# Residue replacements in a nanobody against a Ner DNA-binding domain protein

The starting design was a 120-residue nanobody (VHH), modelled against a largely helical surface of a Ner winged helix-turn-helix DNA-binding domain-containing protein from Gammaproteobacteria. Every structure and effect reported here was computed by prediction, not measured.

Target: MDQQTHFQIRKDNGDLKDEFILAALKSSGWTYSTLGEAHGLGKTTLRNAIRSNWPKGEDIIAAAIGMPADAIWPSRFPRREAKRG

Starting nanobody: QVQLVESGGGLVQPGGSLRLSCAASGFTISDYNMTWVRQAPGKGPEWIAVINKLGLIIRTDSTKGRFTISRDNAKNTLYLQMTSLKPEDTALYYCAKTSYSRDGKFQRYRGPGTQVTVSS

Folding the sequences together gives this model.
């Protein structure tokens, strides 16, 4: 069983750091490019679009790594939870 | 056939500890992202932690480090070690296998869960 290294993985606002999101994707078998292509998106669309509040892109990434989007980007979720109900 | 069976729940006093187990059959747990989720009565599901194929662990901040996910690949079993239990931890706890098909469909299979009740 691999032991996880104890690094800070979150920004000051609580969101996962971008490099840890990518590490979680890669360790789950994806790149932004291959995941985007699986959804009919351009090679760079998923990476570029997630830096702005785009719930569809956030949910694609969340599903691919096995975490809910609100655990990845808690800072975005007051707005999204009002929309979700 | 895929099966997940949780065990180790029960009634425990505040401040106590429990280790939950999730025995998997029909697939190899180290090939998938594995999670623990809890659901308190009348509330939606709350994600606790994930351990992915390569052993990367990410945990919810809401339990403030009191819960630790781990796995034993030889026993094909996922664990959740819970410490310093509080009444607000009372919930049905279940594990889930999550996967993502190449045609964009999210697939999740969960067990029936094990009840944890923290009460004096």
């Amino acid at each position: 069983m691999d032991q996880q290294t104890h690094f800070q993985i979150r920004k000051d606002n609580g969101d996962l750091k971008d490099e840890f999101i990518l590490a979680a994707l890669k360790s789950s078998g994806w790149t932004y490019s291959t995941l985007g292509e699986a959804h009919g998106l351009g090679k760079t669309t998923l990476r570029n679009a997630i830096r702005s509040n785009w719930p569809k892109g956030e949910d694609i990434i969340a599903a691919a790594i096995g975490m809910p989007a609100d655990a990845i980007w808690p800072s975005r979720f007051p707005r999204r939870e009002a929309k979700r109900g | 056939q895929v099966q997940l069976v949780e065990s180790g729940g029960g009634l425990v006093q505040p401040g106590g500890s429990l280790r939950l187990s999730c025995a998997a059959s029909g697939f190899t747990i180290s090939d998938y992202n594995m999670t623990w989720v809890r659901q308190a009565p009348g509330k939606g599901p709350e994600w606790i932690a994930v351990i992915n194929k390569l052993g990367l662990i990410i945990r919810t901040d809401s339990t403030k480090g009191r819960f630790t996910i781990s796995r034993d690949n030889a026993k094909n079993t996922l664990y959740l070690q819970m410490t310093s239990l509080k009444p607000e931890d009372t919930a049905l706890y279940y594990c889930a296998k999550t996967s993502y098909s190449r045609d964009g469909k999210f697939q999740r299979y969960r067990g029936p869960g094990t009840q944890v009740t923290v009460s004096s």

Numbering runs sequentially along each chain, without an antibody scheme.

The nanobody's CDR2 lay across target Ala24, Ser27 and Ser28, while CDR1 hydrogen-bonded to target Ser28 and Ile65. CDR3 reached the patch around target Trp30 and Ala63. From the framework, Trp47 rested on target Met67, Pro68 and Ala71, and Asp61 formed a salt bridge with target Arg10. This design was the first running best.

## 1. N33T and T35Q

The predicted verdict on N33T with T35Q was greatly reduced binding. In CDR1, Asn33 had hydrogen-bonded to target Ser28 and the Ile65 backbone, while Thr35 grazed target Gly66. The mutant could not be placed reliably. Threonine may have lacked the amide's reach, or glutamine may have crowded the interface.

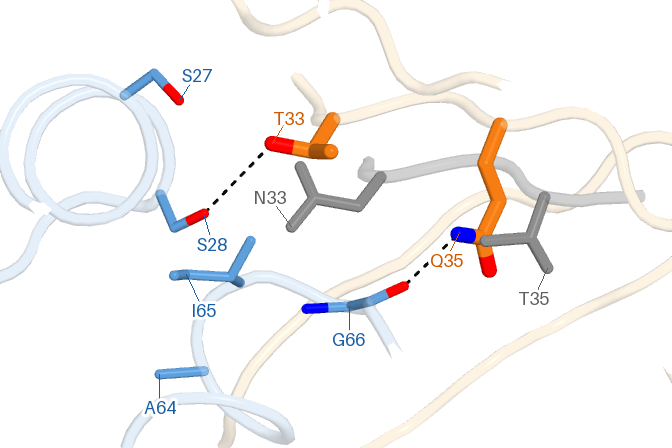
N33T and T35Q near target Ser27, Ser28 and Ala64 to Gly66, with old side chains gray, new ones orange and target residues blue. In every panel, a dashed line is a polar contact in that particular model; some don't hold up in repeat predictions, and the text doesn't count them.

## 2. G55L and I57P

For this target, G55L with I57P was computed to be strongly unfavorable. In CDR2, Gly55 had made no lasting contact, while Ile57 touched target Gln4 and hydrogen-bonded to it through its own backbone. No dependable pose emerged. Proline lacks a backbone NH, and replacing glycine restricts turns, so either change could have distorted the loop.

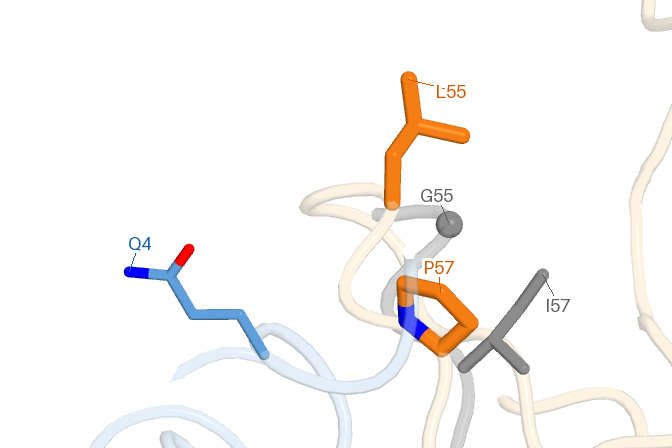
I57P and G55L with target Gln4.

## 3. Y100I and G104L

Y100I with G104L amounted to a predicted downgrade to binding. In CDR3, Tyr100 had covered target Trp30, Leu35, His39, Ala63 and Ala64, and Gly104 had brushed target His39. Isoleucine may have fitted this mostly nonpolar patch poorly, or leucine may have altered the loop, but the mutant's placement was too uncertain to tell.

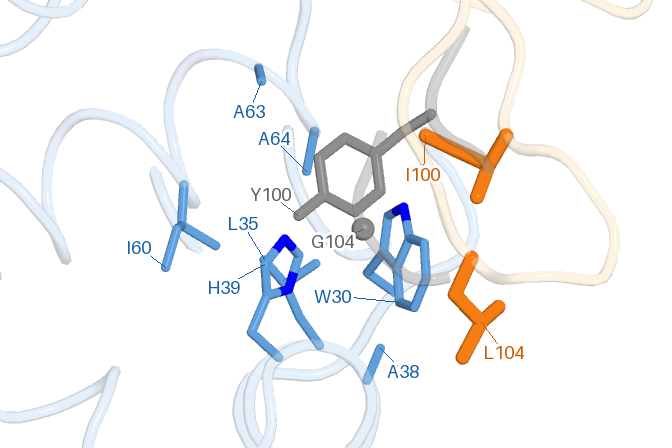
Y100I and G104L with target Trp30, Leu35, His39 and their neighbors.

## 4. L54I and L56I

Once L54I and L56I were in the sequence, predicted affinity was much lower. These CDR2 leucines had rested on target Ser27 and Ala24, respectively, and the mutant found no convincing pose. Isoleucine is equally large but branches nearer the backbone, which suggested that shape mattered beyond hydrophobicity. The starting design remained the running best.

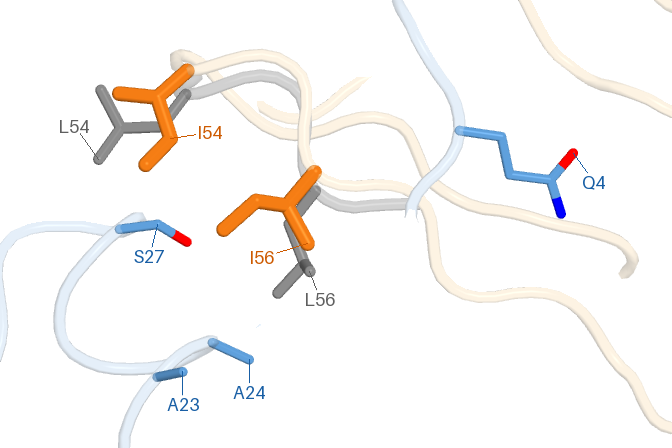
L56I and L54I with target Gln4, Ala23, Ala24 and Ser27.

## 5. N52T and K53L

Against the target, N52T with K53L made for a far better predicted binder. In CDR2, Thr52 kept asparagine's packing and hydrogen bond with target Ser27 and added a bond to that serine's backbone. Leu53 lay on target Ser28, as lysine had, but without a charge.

Binder Leu54 also gained a backbone-to-backbone hydrogen bond with target Ser27, while binder Asn33 and Thr35 settled against target Ser28 and Gly66, respectively. Both loops seemed to sit more snugly, though neither replacement could be credited alone. This mutant became the running best.

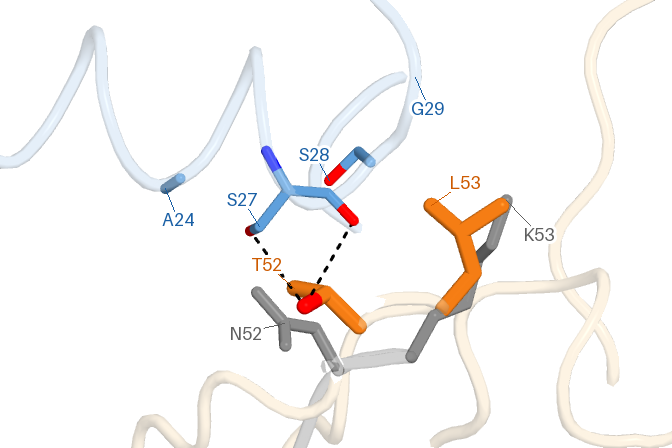
N52T and K53L with target Ala24, Ser27, Ser28 and Gly29.

## 6. T35D and R102F

There was reason to expect that T35D with R102F made binding weaker. Binder Thr35 had sat against target Gly66, which aspartate only skimmed. Position 102 in CDR3 made no sustained contact as either residue. A carboxylate shielded from water without a partner was one plausible cost. Neither replacement was kept.

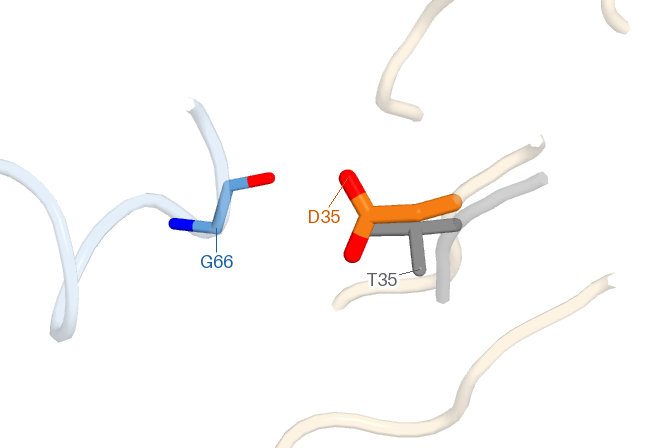
T35D beside target Gly66.

## 7. T52L and G104Y

The computed verdict on T52L with G104Y was sharply reduced binding. Binder Leu52 touched target Ala24 but lost threonine's hydrogen bonds to target Ser27, and binder Leu56 came away from both residues. In CDR3, Tyr104 lay against target Ala38 and His39, which glycine had hardly reached. That added contact apparently could not offset the disturbance in CDR2, and the mutant was dropped.

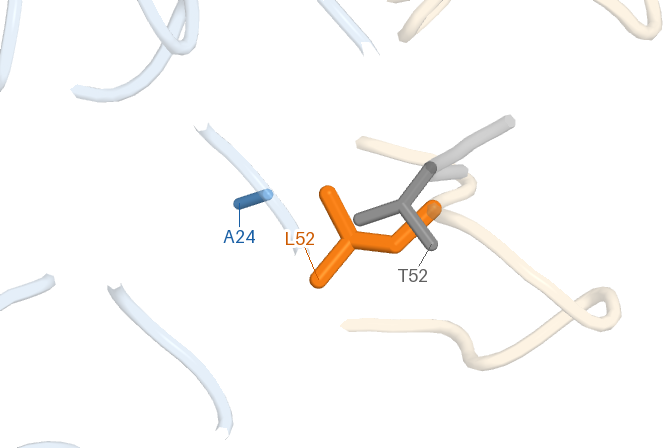
T52L near target Ala24, with the old binder laid onto the new pose.

## 8. S101F and G104N

For this target, S101F with G104N had essentially no predicted effect. Neither serine nor phenylalanine at CDR3 position 101 held a contact, and binder Asn104 lost only glycine's faint touch on target Ala38 and His39. The larger side chains presumably stayed clear of the interface. The running best stood.

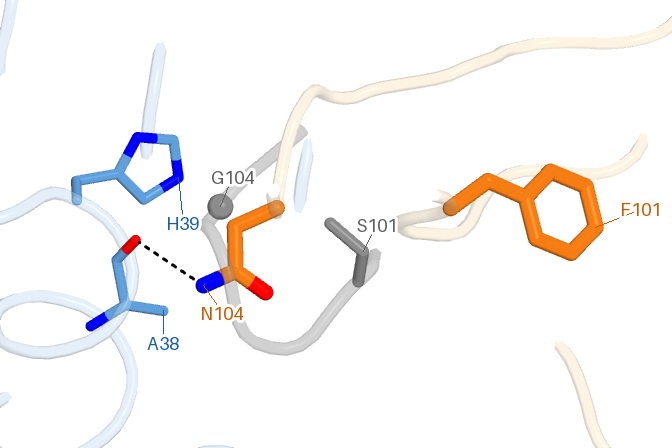
G104N and S101F with target Ala38 and His39.

## 9. V50T and Y100T

V50T with Y100T read as a modelled downgrade to binding. In CDR2, Thr50 kept valine's contact with target Gly66 and added a hydrogen bond to its backbone. Binder Thr100 merely grazed target Trp30, where tyrosine had covered target Trp30, Leu35, His39 and Ala64. The lost coverage may have outweighed the new bond, and the pair was set aside.

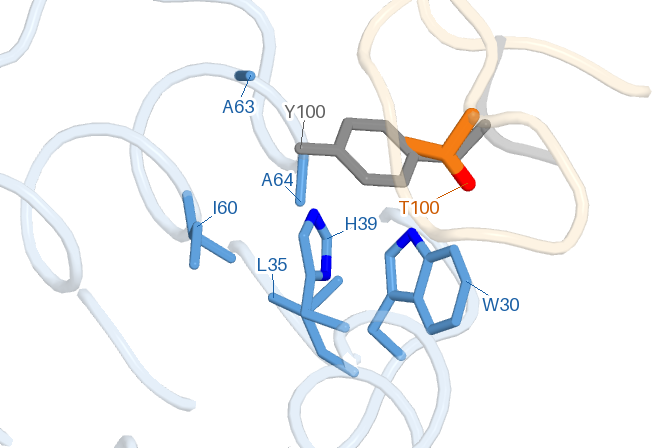
Y100T with target Trp30, Leu35, His39, Ala64 and their neighbors.

## 10. L56M and D103G

With L56M and D103G in the sequence, expected affinity was about unchanged. Binder Met56 retained leucine's contacts with target Phe20, Ala24 and Ser27 and also reached Ala23. In CDR3, Gly103 gave up only aspartate's marginal contact with target Ala38. Flexible, nonpolar methionine appeared to be tolerated on this helix face, but the running best was retained.

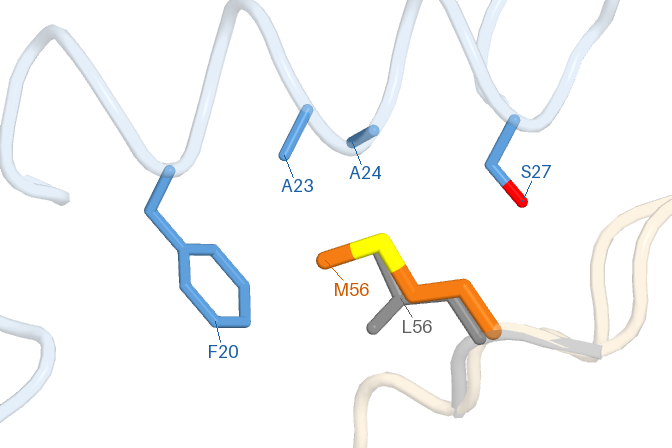
L56M with target Phe20, Ala23, Ala24 and Ser27.

## 11. L53H and L56I

Against the target, L53H with L56I made for a much worse binder in the prediction. Binder His53 stayed on target Ser28 and hydrogen-bonded to the Ser27 backbone, but binder Thr52 lost its own bond there. Binder Ile56 traded target Phe20 and Ala24 for Ala23.

Farther away, binder Thr35 left target Gly66, and binder Asp61 lost a hydrogen bond to target His6. Such scattered losses suggested a shift in how the nanobody sat. Neither replacement was carried forward.

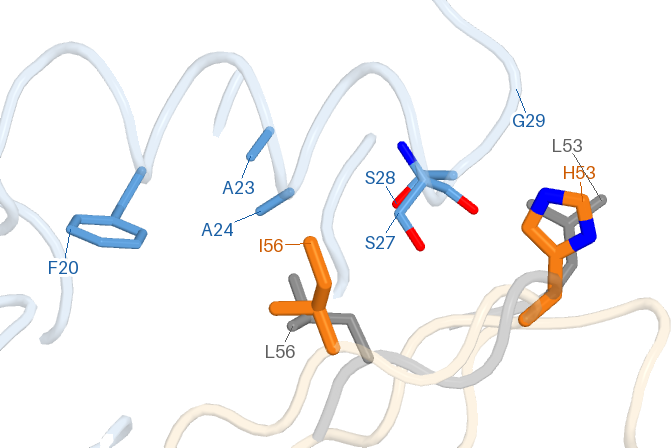
L56I and L53H with target Phe20, Ala23, Ala24 and Ser27 to Gly29.

## 12. L56H and R59F

There were grounds to expect far weaker binding from L56H with R59F. In CDR2, Leu56 had covered target Phe20, Ala24 and Ser27, while Arg59 only brushed target Met1 and Asp2. Polar histidine may have suited leucine's site poorly, but without a trustworthy pose the cause stayed open. The running best was unchanged.

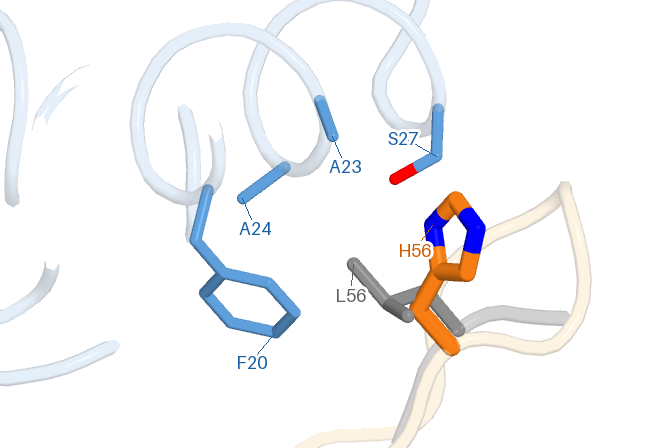
L56H with target Phe20, Ala23, Ala24 and Ser27, the mutant laid onto the earlier design's pose.

## 13. N33S and L53N

The verdict on N33S with L53N was a large drop in predicted binding. Binder Ser33 kept hydrogen bonds to target Ser28 and Ile65 but lost the one to the Ala64 backbone. Binder Asn53 added a bond to the backbone of target Ser28. However, binder Thr52 lost its bond to the target Ser27 backbone, and binder Leu56 and Ile58 left target Phe20. The new bond seemed poor compensation for a looser fit, and the mutant was discarded.

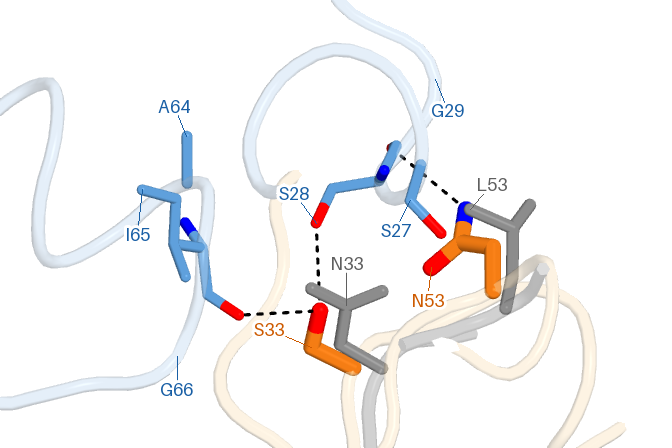
N33S and L53N with target Ser27 to Gly29 and Ala64 to Gly66.

## 14. T35E and F106Y

For this target, T35E with F106Y was predicted to be unfavorable. Binder Glu35 still lay against target Gly66, and Tyr106 in CDR3 still met target Ala63, so the contacts did not explain the result. Both replacements added polarity, which may have been costly to bury. Neither was kept.

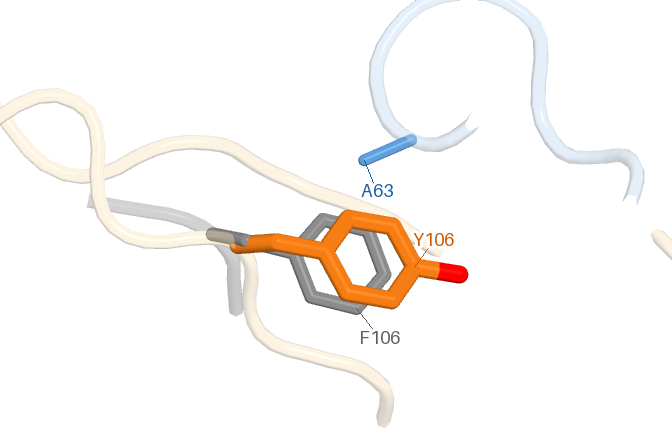
F106Y beside target Ala63.

## 15. N33I and T52S

N33I with T52S counted as a severe downgrade to modelled binding. Binder Ile33 touched target Ser28 and Ile65 but made none of asparagine's hydrogen bonds. Binder Ser52 still bonded to target Ser27, though no longer to its backbone. CDR2 picked up contacts with target Ala23 and Met67 but lost Phe20, and binder Thr35 left target Gly66. Nonpolar contact apparently could not stand in for the polar network. The running best held.

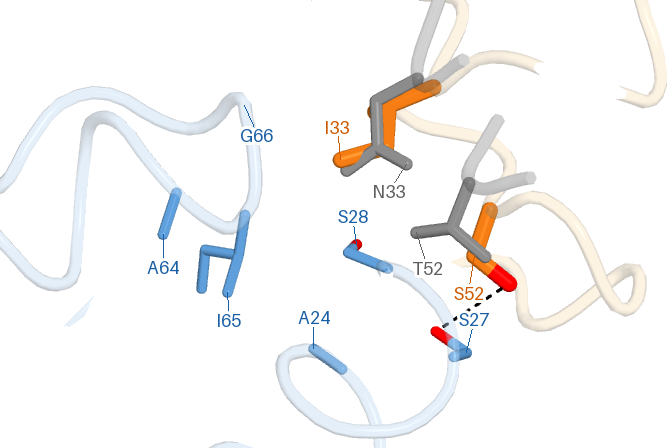
N33I and T52S with target Ala24, Ser27, Ser28 and Ala64 to Gly66.

## 16. L56M and Y100S

Once L56M and Y100S were in the sequence, predicted affinity was higher. Binder Met56 kept target Ala24 and Ser27 and exchanged Phe20 for Ala23. Binder Ser100 gave up tyrosine's broad contact and scarcely reached target Trp30, but binder Phe106 moved from target Ala63 onto Trp30 and Leu35.

Small serine may have made room for another ring to cover the patch, a shift not seen with threonine. L56M had been about neutral alongside D103G, which hinted at a role for Y100S, although no mutant isolated it. Both replacements were kept.

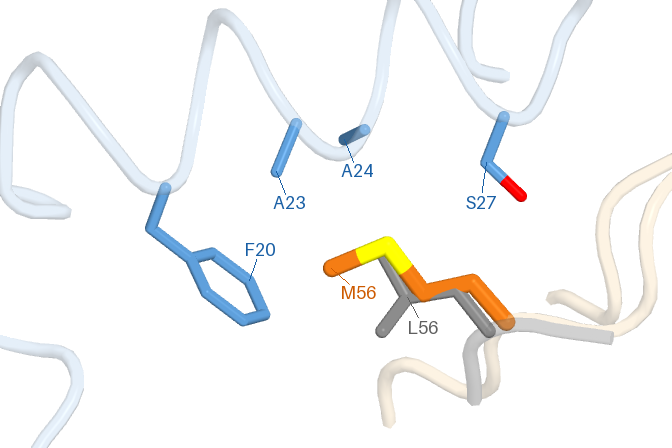
L56M with target Phe20, Ala23, Ala24 and Ser27.

## The overall best design

The best design carried N52T, K53L, L56M and Y100S. It was predicted to bind far better than the start, with a confidently modelled interface.

Final nanobody: QVQLVESGGGLVQPGGSLRLSCAASGFTISDYNMTWVRQAPGKGPEWIAVITLLGMIIRTDSTKGRFTISRDNAKNTLYLQMTSLKPEDTALYYCAKTSSSRDGKFQRYRGPGTQVTVSS

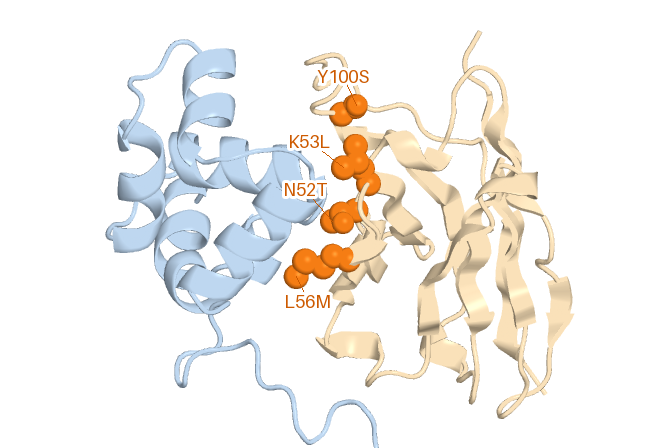
The whole final complex, with the target pale blue, the binder pale orange and the side chains that differ from the start as orange spheres.

## What this target wants from a binder

The predictions favored compact hydrogen-bonding side chains at two binder positions: Asn33, bridging target Ser28 and the Ala64 and Ile65 backbones, and Thr52, holding both the side chain and backbone of target Ser27. Around them, they favored nonpolar CDR2 residues along the target helix: Leu53, Leu54, and leucine or methionine at 56.

On the target's Gly66 to Ala71 stretch, the best model placed uncharged binder residues Thr35, Trp47, Val50 and Ile58, while binder Asp61 paired with target Arg10. The patch at target Trp30, Leu35 and His39 appeared to prefer an aromatic cover, from binder Tyr100 or, with serine at 100, from Phe106. In the latter arrangement, binder Ser99 and Ser101 also hydrogen-bonded to the target backbone.

The predictions disfavored mutants that replaced binder Asn33 or Thr52, or that carried an acid at 35, histidine or asparagine at 53, isoleucine or histidine at 56, proline at 57, or isoleucine or threonine at 100. Because replacements always came in pairs, each of these cautions remained an inference.